Swapping side chains on a nanobody against HPr

The target is the phosphocarrier protein HPr from Anaerolineae: MSEINVIIKHPEGLHARPAALLARMAQQFQSDIKVILGRWSADAKSILEILTLGADQGAEVCVSADGEDADQAVEAIREFVEANFGEEIIERDETGEPQELDKPDEPDHTQDQTPS

The starting binder is a 125-residue nanobody: QVQLQESGGGLVQAGGSLRLSCAASGHTSMLYIMGWFRQAPGKEREFVGAINGYDGSTSYADSVKDRFTISRDNAKNTVYLEMNNLKPEDTAVYYCAASFFNLDDPDLPEEYDYWGQGTQVTVSS

Folding the sequences together gives this model.
Amino acid sequence: MSEINVIIKHPEGLHARPAALLARMAQQFQSDIKVILGRWSADAKSILEILTLGADQGAEVCVSADGEDADQAVEAIREFVEANFGEEIIERDETGEPQELDKPDEPDHTQDQTPS
Amino acid sequence: QVQLQESGGGLVQAGGSLRLSCAASGHTSMLYIMGWFRQAPGKEREFVGAINGYDGSTSYADSVKDRFTISRDNAKNTVYLEMNNLKPEDTAVYYCAASFFNLDDPDLPEEYDYWGQGTQVTVSS
């Protein structure tokens, strides 16, 4: 059994896409996993329950896991949330854009990240 | 954020062996599967193999499955590609890739979320 607290930094909070990504991540683990916001709790493997929490940007949620892989599950989910669900966290003053590519989809002729 | 860095490439004679490394840094606990791809000059990028980061299960392209082995050292966040009985047709830039999710079809490059810079492997005849 493991618990962690994370802050939802995604501009849209735990809405359609972040909720779907979180549920997919949680479904990879055997443990029972809950996302808790105040008095409310959602099965982290259920997109519908996550959406119902109403966690907006800036919300602090508790992720609680119970099972054989509970420690691994909370650690993976914490990092996934901190990595903005696989989308790069772009602060406006660093890049000047509020939205960033998740990753480059360039053709891989030499390497997609290039040497420079 | 995850960064992947390949190393261990170089020149080797046919029949020889080489071990590539892919070191992952950043949010590595969220990575579920890691894969190796390669691209020869003038050819399409092709799947080499993949490893599940949780249970260690592996899959390989048919062209390499008897000669290449993928392993992972979780303590070092590093995945290895051991290449044996190398052939000139193995000459390519080798890329490490990673995904947050388990993949039904790990040979599709578009399914991978992070990529390394690549390391050159050249097999002389």

The site is mainly helical, with target L21, R24, M25 and Q28 along one stretch, Q72 to A83 along another, and F29 and G86 in loops. The binder's CDR1 lies against the second stretch, around acidic E79, while its CDR3 reaches the first. Numbering runs sequentially along each chain, with no antibody scheme. All structures and changes in binding here are computed, and none has been checked by experiment.

Q: What happens when the binder takes T28D, F101Y and D113Y together?

A: The combination is predicted to be very harmful, and the model finds no reliable pose. Binder T28 had a backbone hydrogen bond to target E79, F101 lay against target L21, R24, M25, Q28 and F80, and D113 grazed target K103. An acid beside E79 or a hydroxyl in that largely greasy patch could be costly, but the swaps cannot be separated.

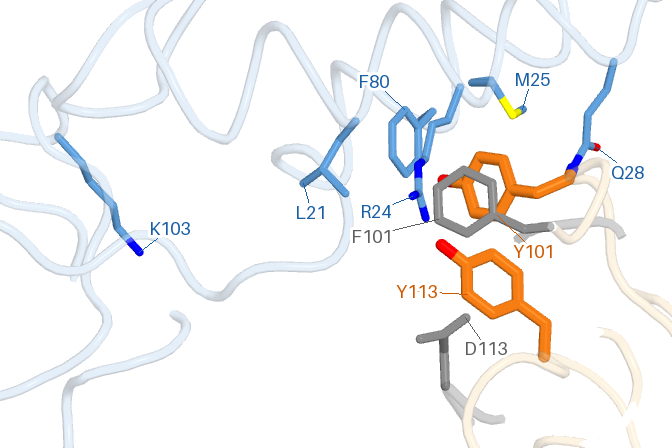
F101Y and D113Y with target L21, R24, M25, Q28, F80 and K103, showing old side chains in gray, new ones in orange and target residues in blue. Each close-up shows one of several predicted models, with close polar atoms joined by dashes; the text goes by what most predictions agree on, which may be fewer bonds.

Q: How about S29L with Y112F?

A: The modelled interaction gets much weaker, again without a dependable pose. Binder S29 sat against target E75 and E79, hydrogen bonding to E79 through both backbone and side chain, while Y112 had no lasting contact. Leucine may be too bulky there, though it is not tested alone.

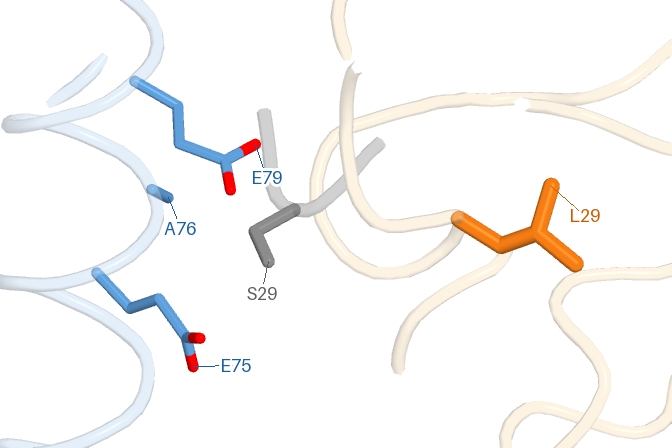
S29L overlaid on the earlier pose, beside target E75, A76 and E79.

Q: What does S29G do by itself?

A: It is predicted to be very harmful, leaving the binder's placement uncertain. Glycine removes the side chain that met target E75 and E79, and it may also loosen the loop.

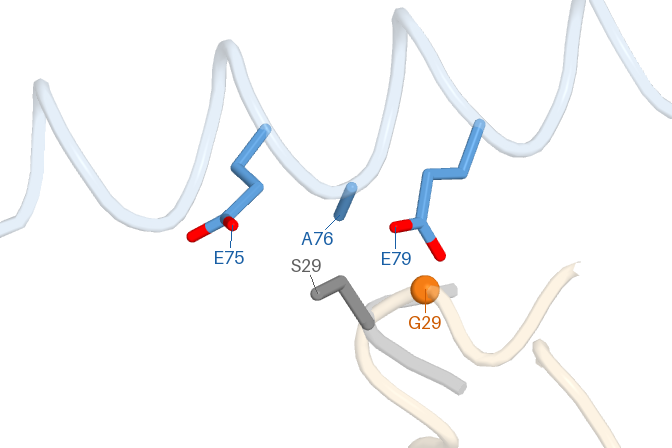
S29G overlaid on the earlier pose, near target E75, A76 and E79.

Q: And S29T?

A: The modelled interaction gets weaker. Threonine keeps the hydrogen bonds to target E79, but the pose moves and the contact with E75 goes. Its extra methyl group may fit poorly, even with the hydroxyl preserved.

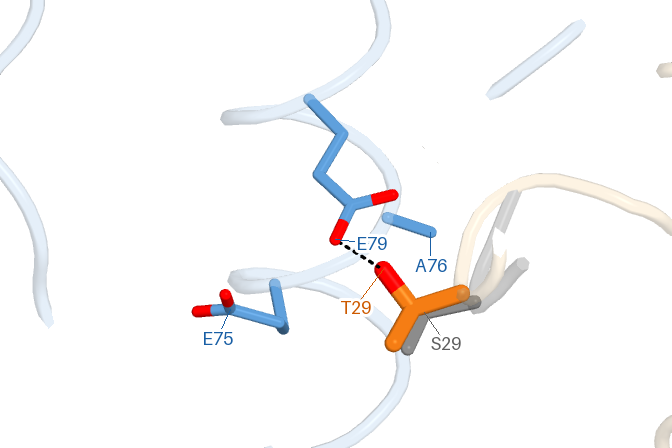
S29T with target E75, A76 and E79.

Q: What about M30W, one position along?

A: This swap is predicted to be harmful. Tryptophan keeps methionine's contacts with target E79, F80 and A83 and adds M25 and A76. However, the binder shifts, its H27 leaves target E79 and E82, and its T28 loses the backbone bond to E79. The big ring seems to gain contacts at its neighbours' expense.

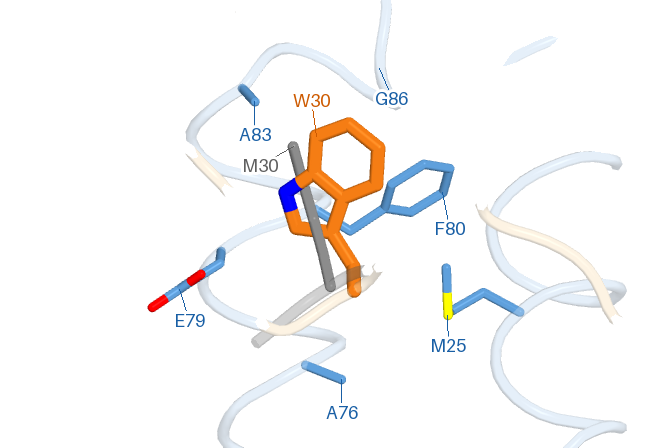
M30W among target M25, A76, E79, F80, A83 and G86.

Q: How does T28N fare?

A: The modelled interaction gets much weaker, and no convincing pose emerges. Binder T28 bonded to target E79 through its backbone, which asparagine also has, so the contacts don't explain this. Perhaps threonine's branched side chain helps shape the loop.

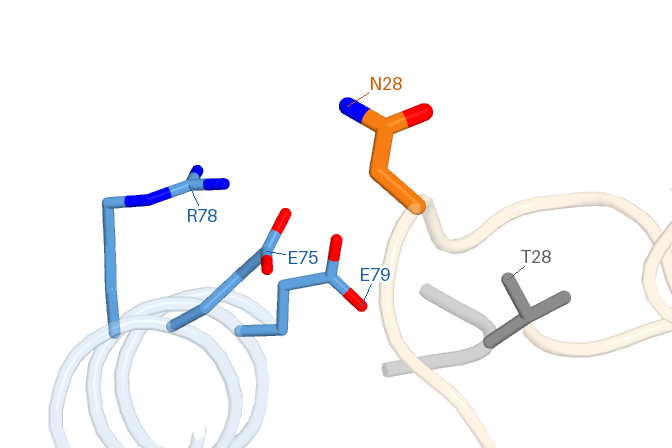
T28N overlaid on the earlier pose, near target E75, R78 and E79.

Q: What comes of D113N in CDR3?

A: It is predicted to be helpful, and this variant becomes the best design so far. The aspartate only brushed target K103, and the asparagine has no steady partner, but the pose adjusts and binder Q1 gains a hydrogen bond to the backbone of target A83. Shedding a negative charge may suit this acidic target.

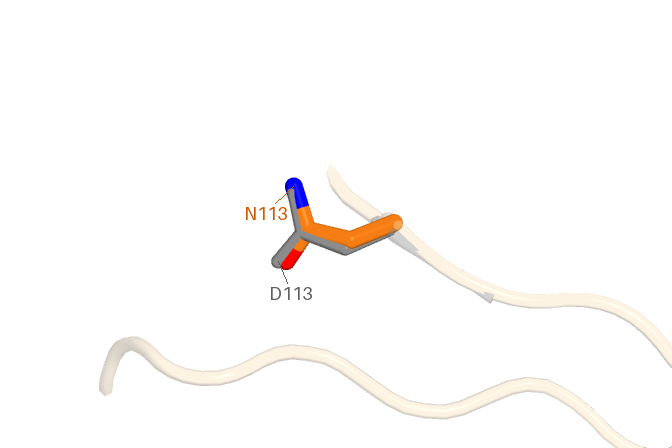
D113N, with the old binder overlaid on the new pose and no target residue close enough to draw.

Q: With N113 in place, what do Y32F, Y54M and F100N do?

A: Together they are predicted to be harmful. Binder F32 gives up tyrosine's hydrogen bond to the backbone of target Q28, but touches M25 and F29 as well as Q28. Binder M54 loses tyrosine's contacts with target F29 and Q72. Binder N100 still meets target Q28 and F80 but no longer G86, and the bond from binder Q1 disappears. No single swap can be blamed.

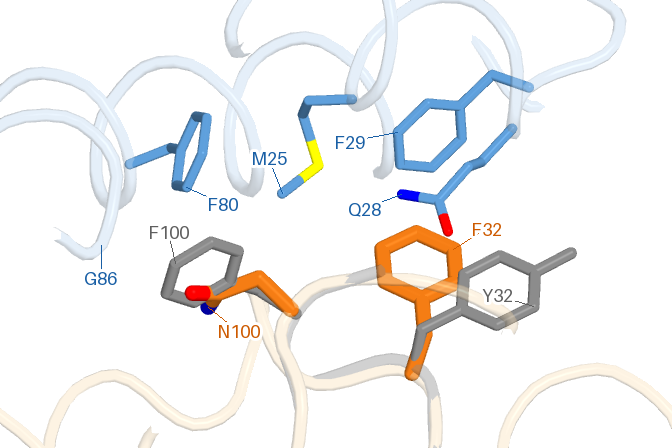
F100N and Y32F with target M25, Q28, F29, F80 and G86, the old binder overlaid on the new pose.

Q: What if Y32F is paired with F100P?

A: The modelled interaction gets stronger, and both swaps carry forward. Binder F32 rests against target Q28 and F29, while P100 keeps the backbone bond to Q28 and the contact with F80, letting go of G86. Binder N113 now bonds to the backbone of target G86, and the Q1 bond is lost. Proline may stiffen CDR3, though the credit belongs to the pair. Since the previous variant also had F32, its trouble probably involved M54 or N100.

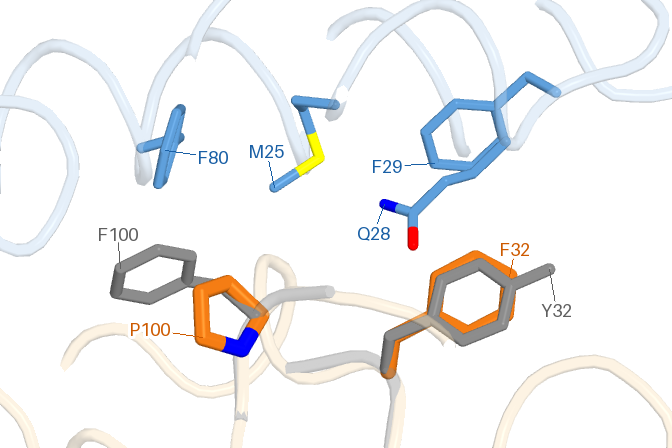
F100P and Y32F with target M25, Q28, F29 and F80, the old binder overlaid on the new pose.

Q: Does I33T make a difference?

A: It is predicted to be helpful and joins the best design so far. The pose shifts, but neither side chain has steady contact with the target, so the contacts offer no explanation.

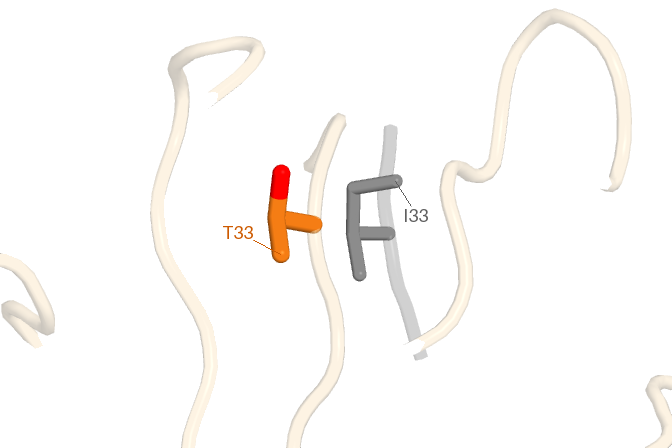
I33T, with no target residue near enough to show.

Q: What follows from F32Y with P100S?

A: The modelled interaction gets much weaker. Binder Y32 keeps target Q28 but loses F29, while S100 makes the same contacts as proline. Elsewhere, binder M30 leaves target A76 and binder N113 loses its bond to G86. Both swaps add polarity near aromatic target residues, and serine frees the backbone, so either could contribute.

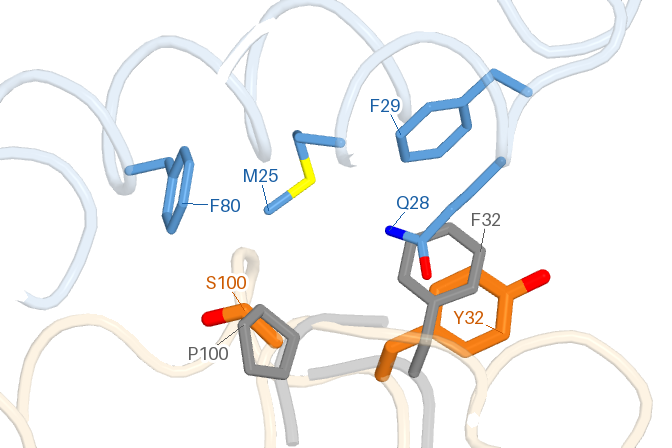
P100S and F32Y with target M25, Q28, F29 and F80.

Q: What is the effect of Y54R in CDR2?

A: It is predicted to be harmless, with no real gain, and is not adopted here. Binder Y54 touched target F29 and Q72 and hydrogen bonded to D69, whereas arginine keeps only F29. Those other contacts appear dispensable, unless the positive charge makes up for them.

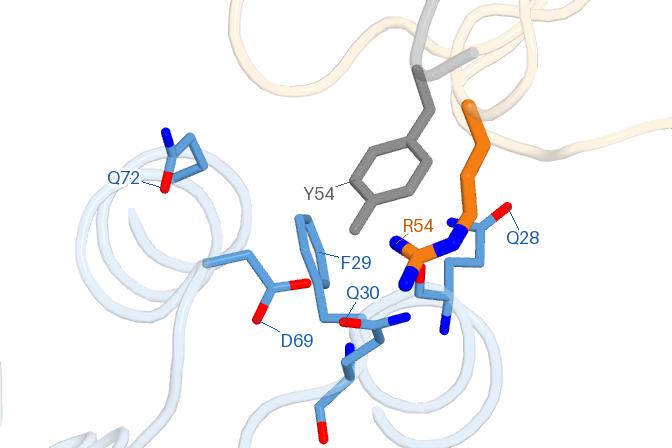
Y54R with target Q28, F29, Q30, D69 and Q72.

Q: And Y114E in CDR3?

A: The modelled interaction gets weaker. The tyrosine lightly touched target A83 and G86, and glutamate holds neither. Binder Q1 picks up target A83, but binder M30 loses A76. Added negative charge may be unwelcome near so acidic a surface.

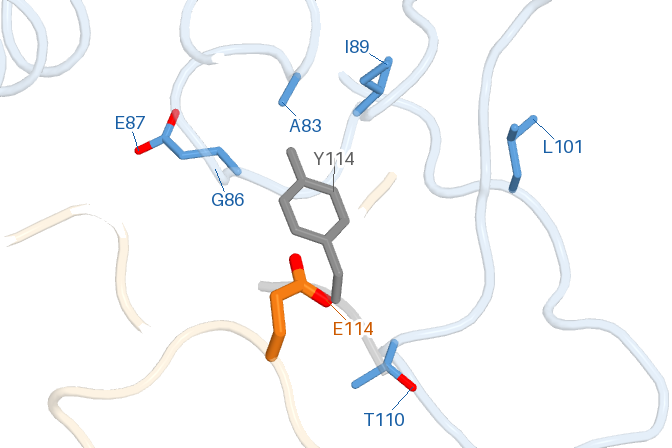
Y114E with target A83, G86, E87, I89, L101 and T110.

Q: How do S29A, G53I and Y54R work together?

A: They are predicted to be helpful, and all three enter the best design so far. Binder A29 retains the contacts with target E75 and E79 and the backbone bond to E79. Serine's side-chain bond was already absent in the preceding best design. Binder position 53 has no steady contact before or after, and R54 only skims target F29, Q72 and A76, without tyrosine's bond to D69. Y54R alone changed little, which points toward the other swaps without singling one out.

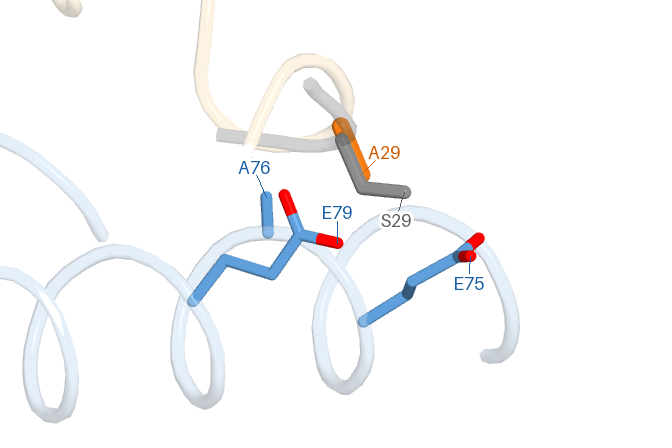
S29A beside target E75, A76 and E79.

Q: What does P109Q change?

A: The modelled interaction stays about the same, and proline remains. Neither residue at this CDR3 position holds on to the target, which may explain the tolerance.

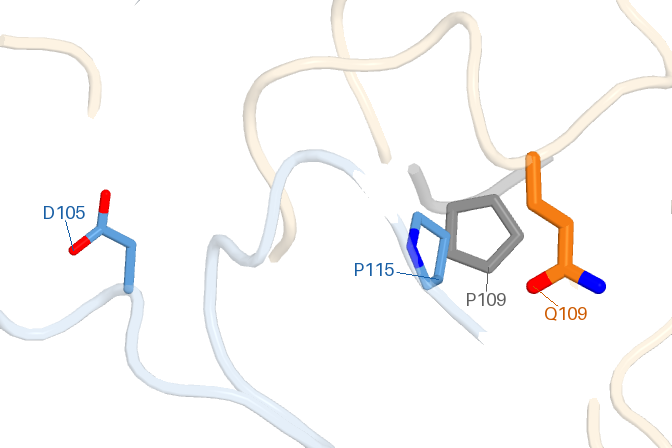
P109Q with target D105 and P115.

Q: What about A29H, F101L and Y114M together?

A: The set is predicted to be very harmful. Binder H29 adds a hydrogen bond to target E79, but L101 keeps only target R24, losing L21, M25 and F80. Binder M114 drops the faint contacts with target A83 and G86, and binder H27 also leaves A83. Losing the phenylalanine ring is a plausible cause, although the other swaps may share the blame.

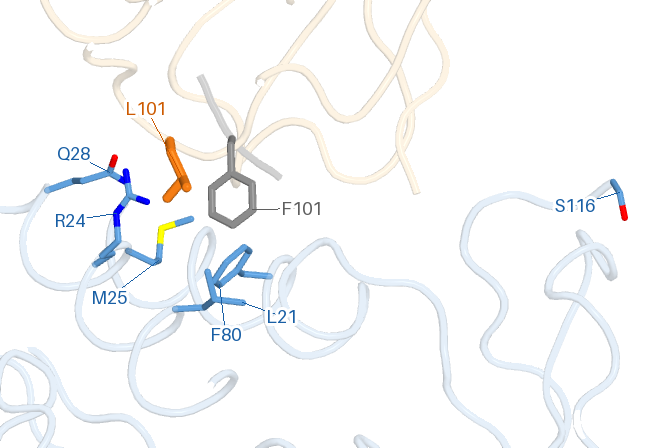
F101L with target L21, R24, M25, Q28, F80 and S116.

The best design overall carries S29A, Y32F, I33T, G53I, Y54R, F100P and D113N. It has a confidently modelled interface and is predicted to bind far better than the start.

Its sequence is: QVQLQESGGGLVQAGGSLRLSCAASGHTAMLFTMGWFRQAPGKEREFVGAINIRDGSTSYADSVKDRFTISRDNAKNTVYLEMNNLKPEDTAVYYCAASPFNLDDPDLPEEYNYWGQGTQVTVSS

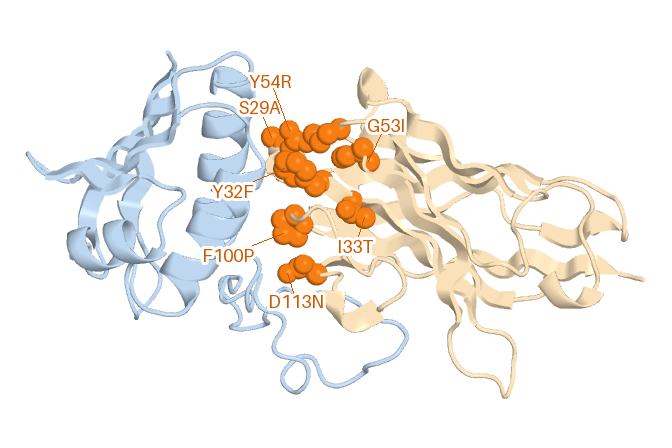
The final complex, with the target in pale blue, the binder in pale orange and side chains changed from the start as orange spheres.

The predictions favor a CDR1 that fits closely around target E79, with backbone hydrogen bonds from binder positions 28 and 29. That means keeping H27 and T28, a small alanine or serine at 29, and flexible M30 against target A76, F80 and A83. Glycine or larger residues at 29, asparagine at 28 and tryptophan at 30 are best avoided.

On the other side of the site, they favor binder F101 against target L21, R24, M25 and F80, although its replacements were only tried alongside other swaps. Binder F32 and P100 do well as a nonpolar pair near target F29 and F80, with the backbones of P100 and N102 bonding to target Q28. Neutral N113 reaches the backbone of target G86, and acids at binder 113 or 114 are disfavored. Binder positions 54 and 109 look more forgiving, while T33 helps for reasons the contacts do not reveal.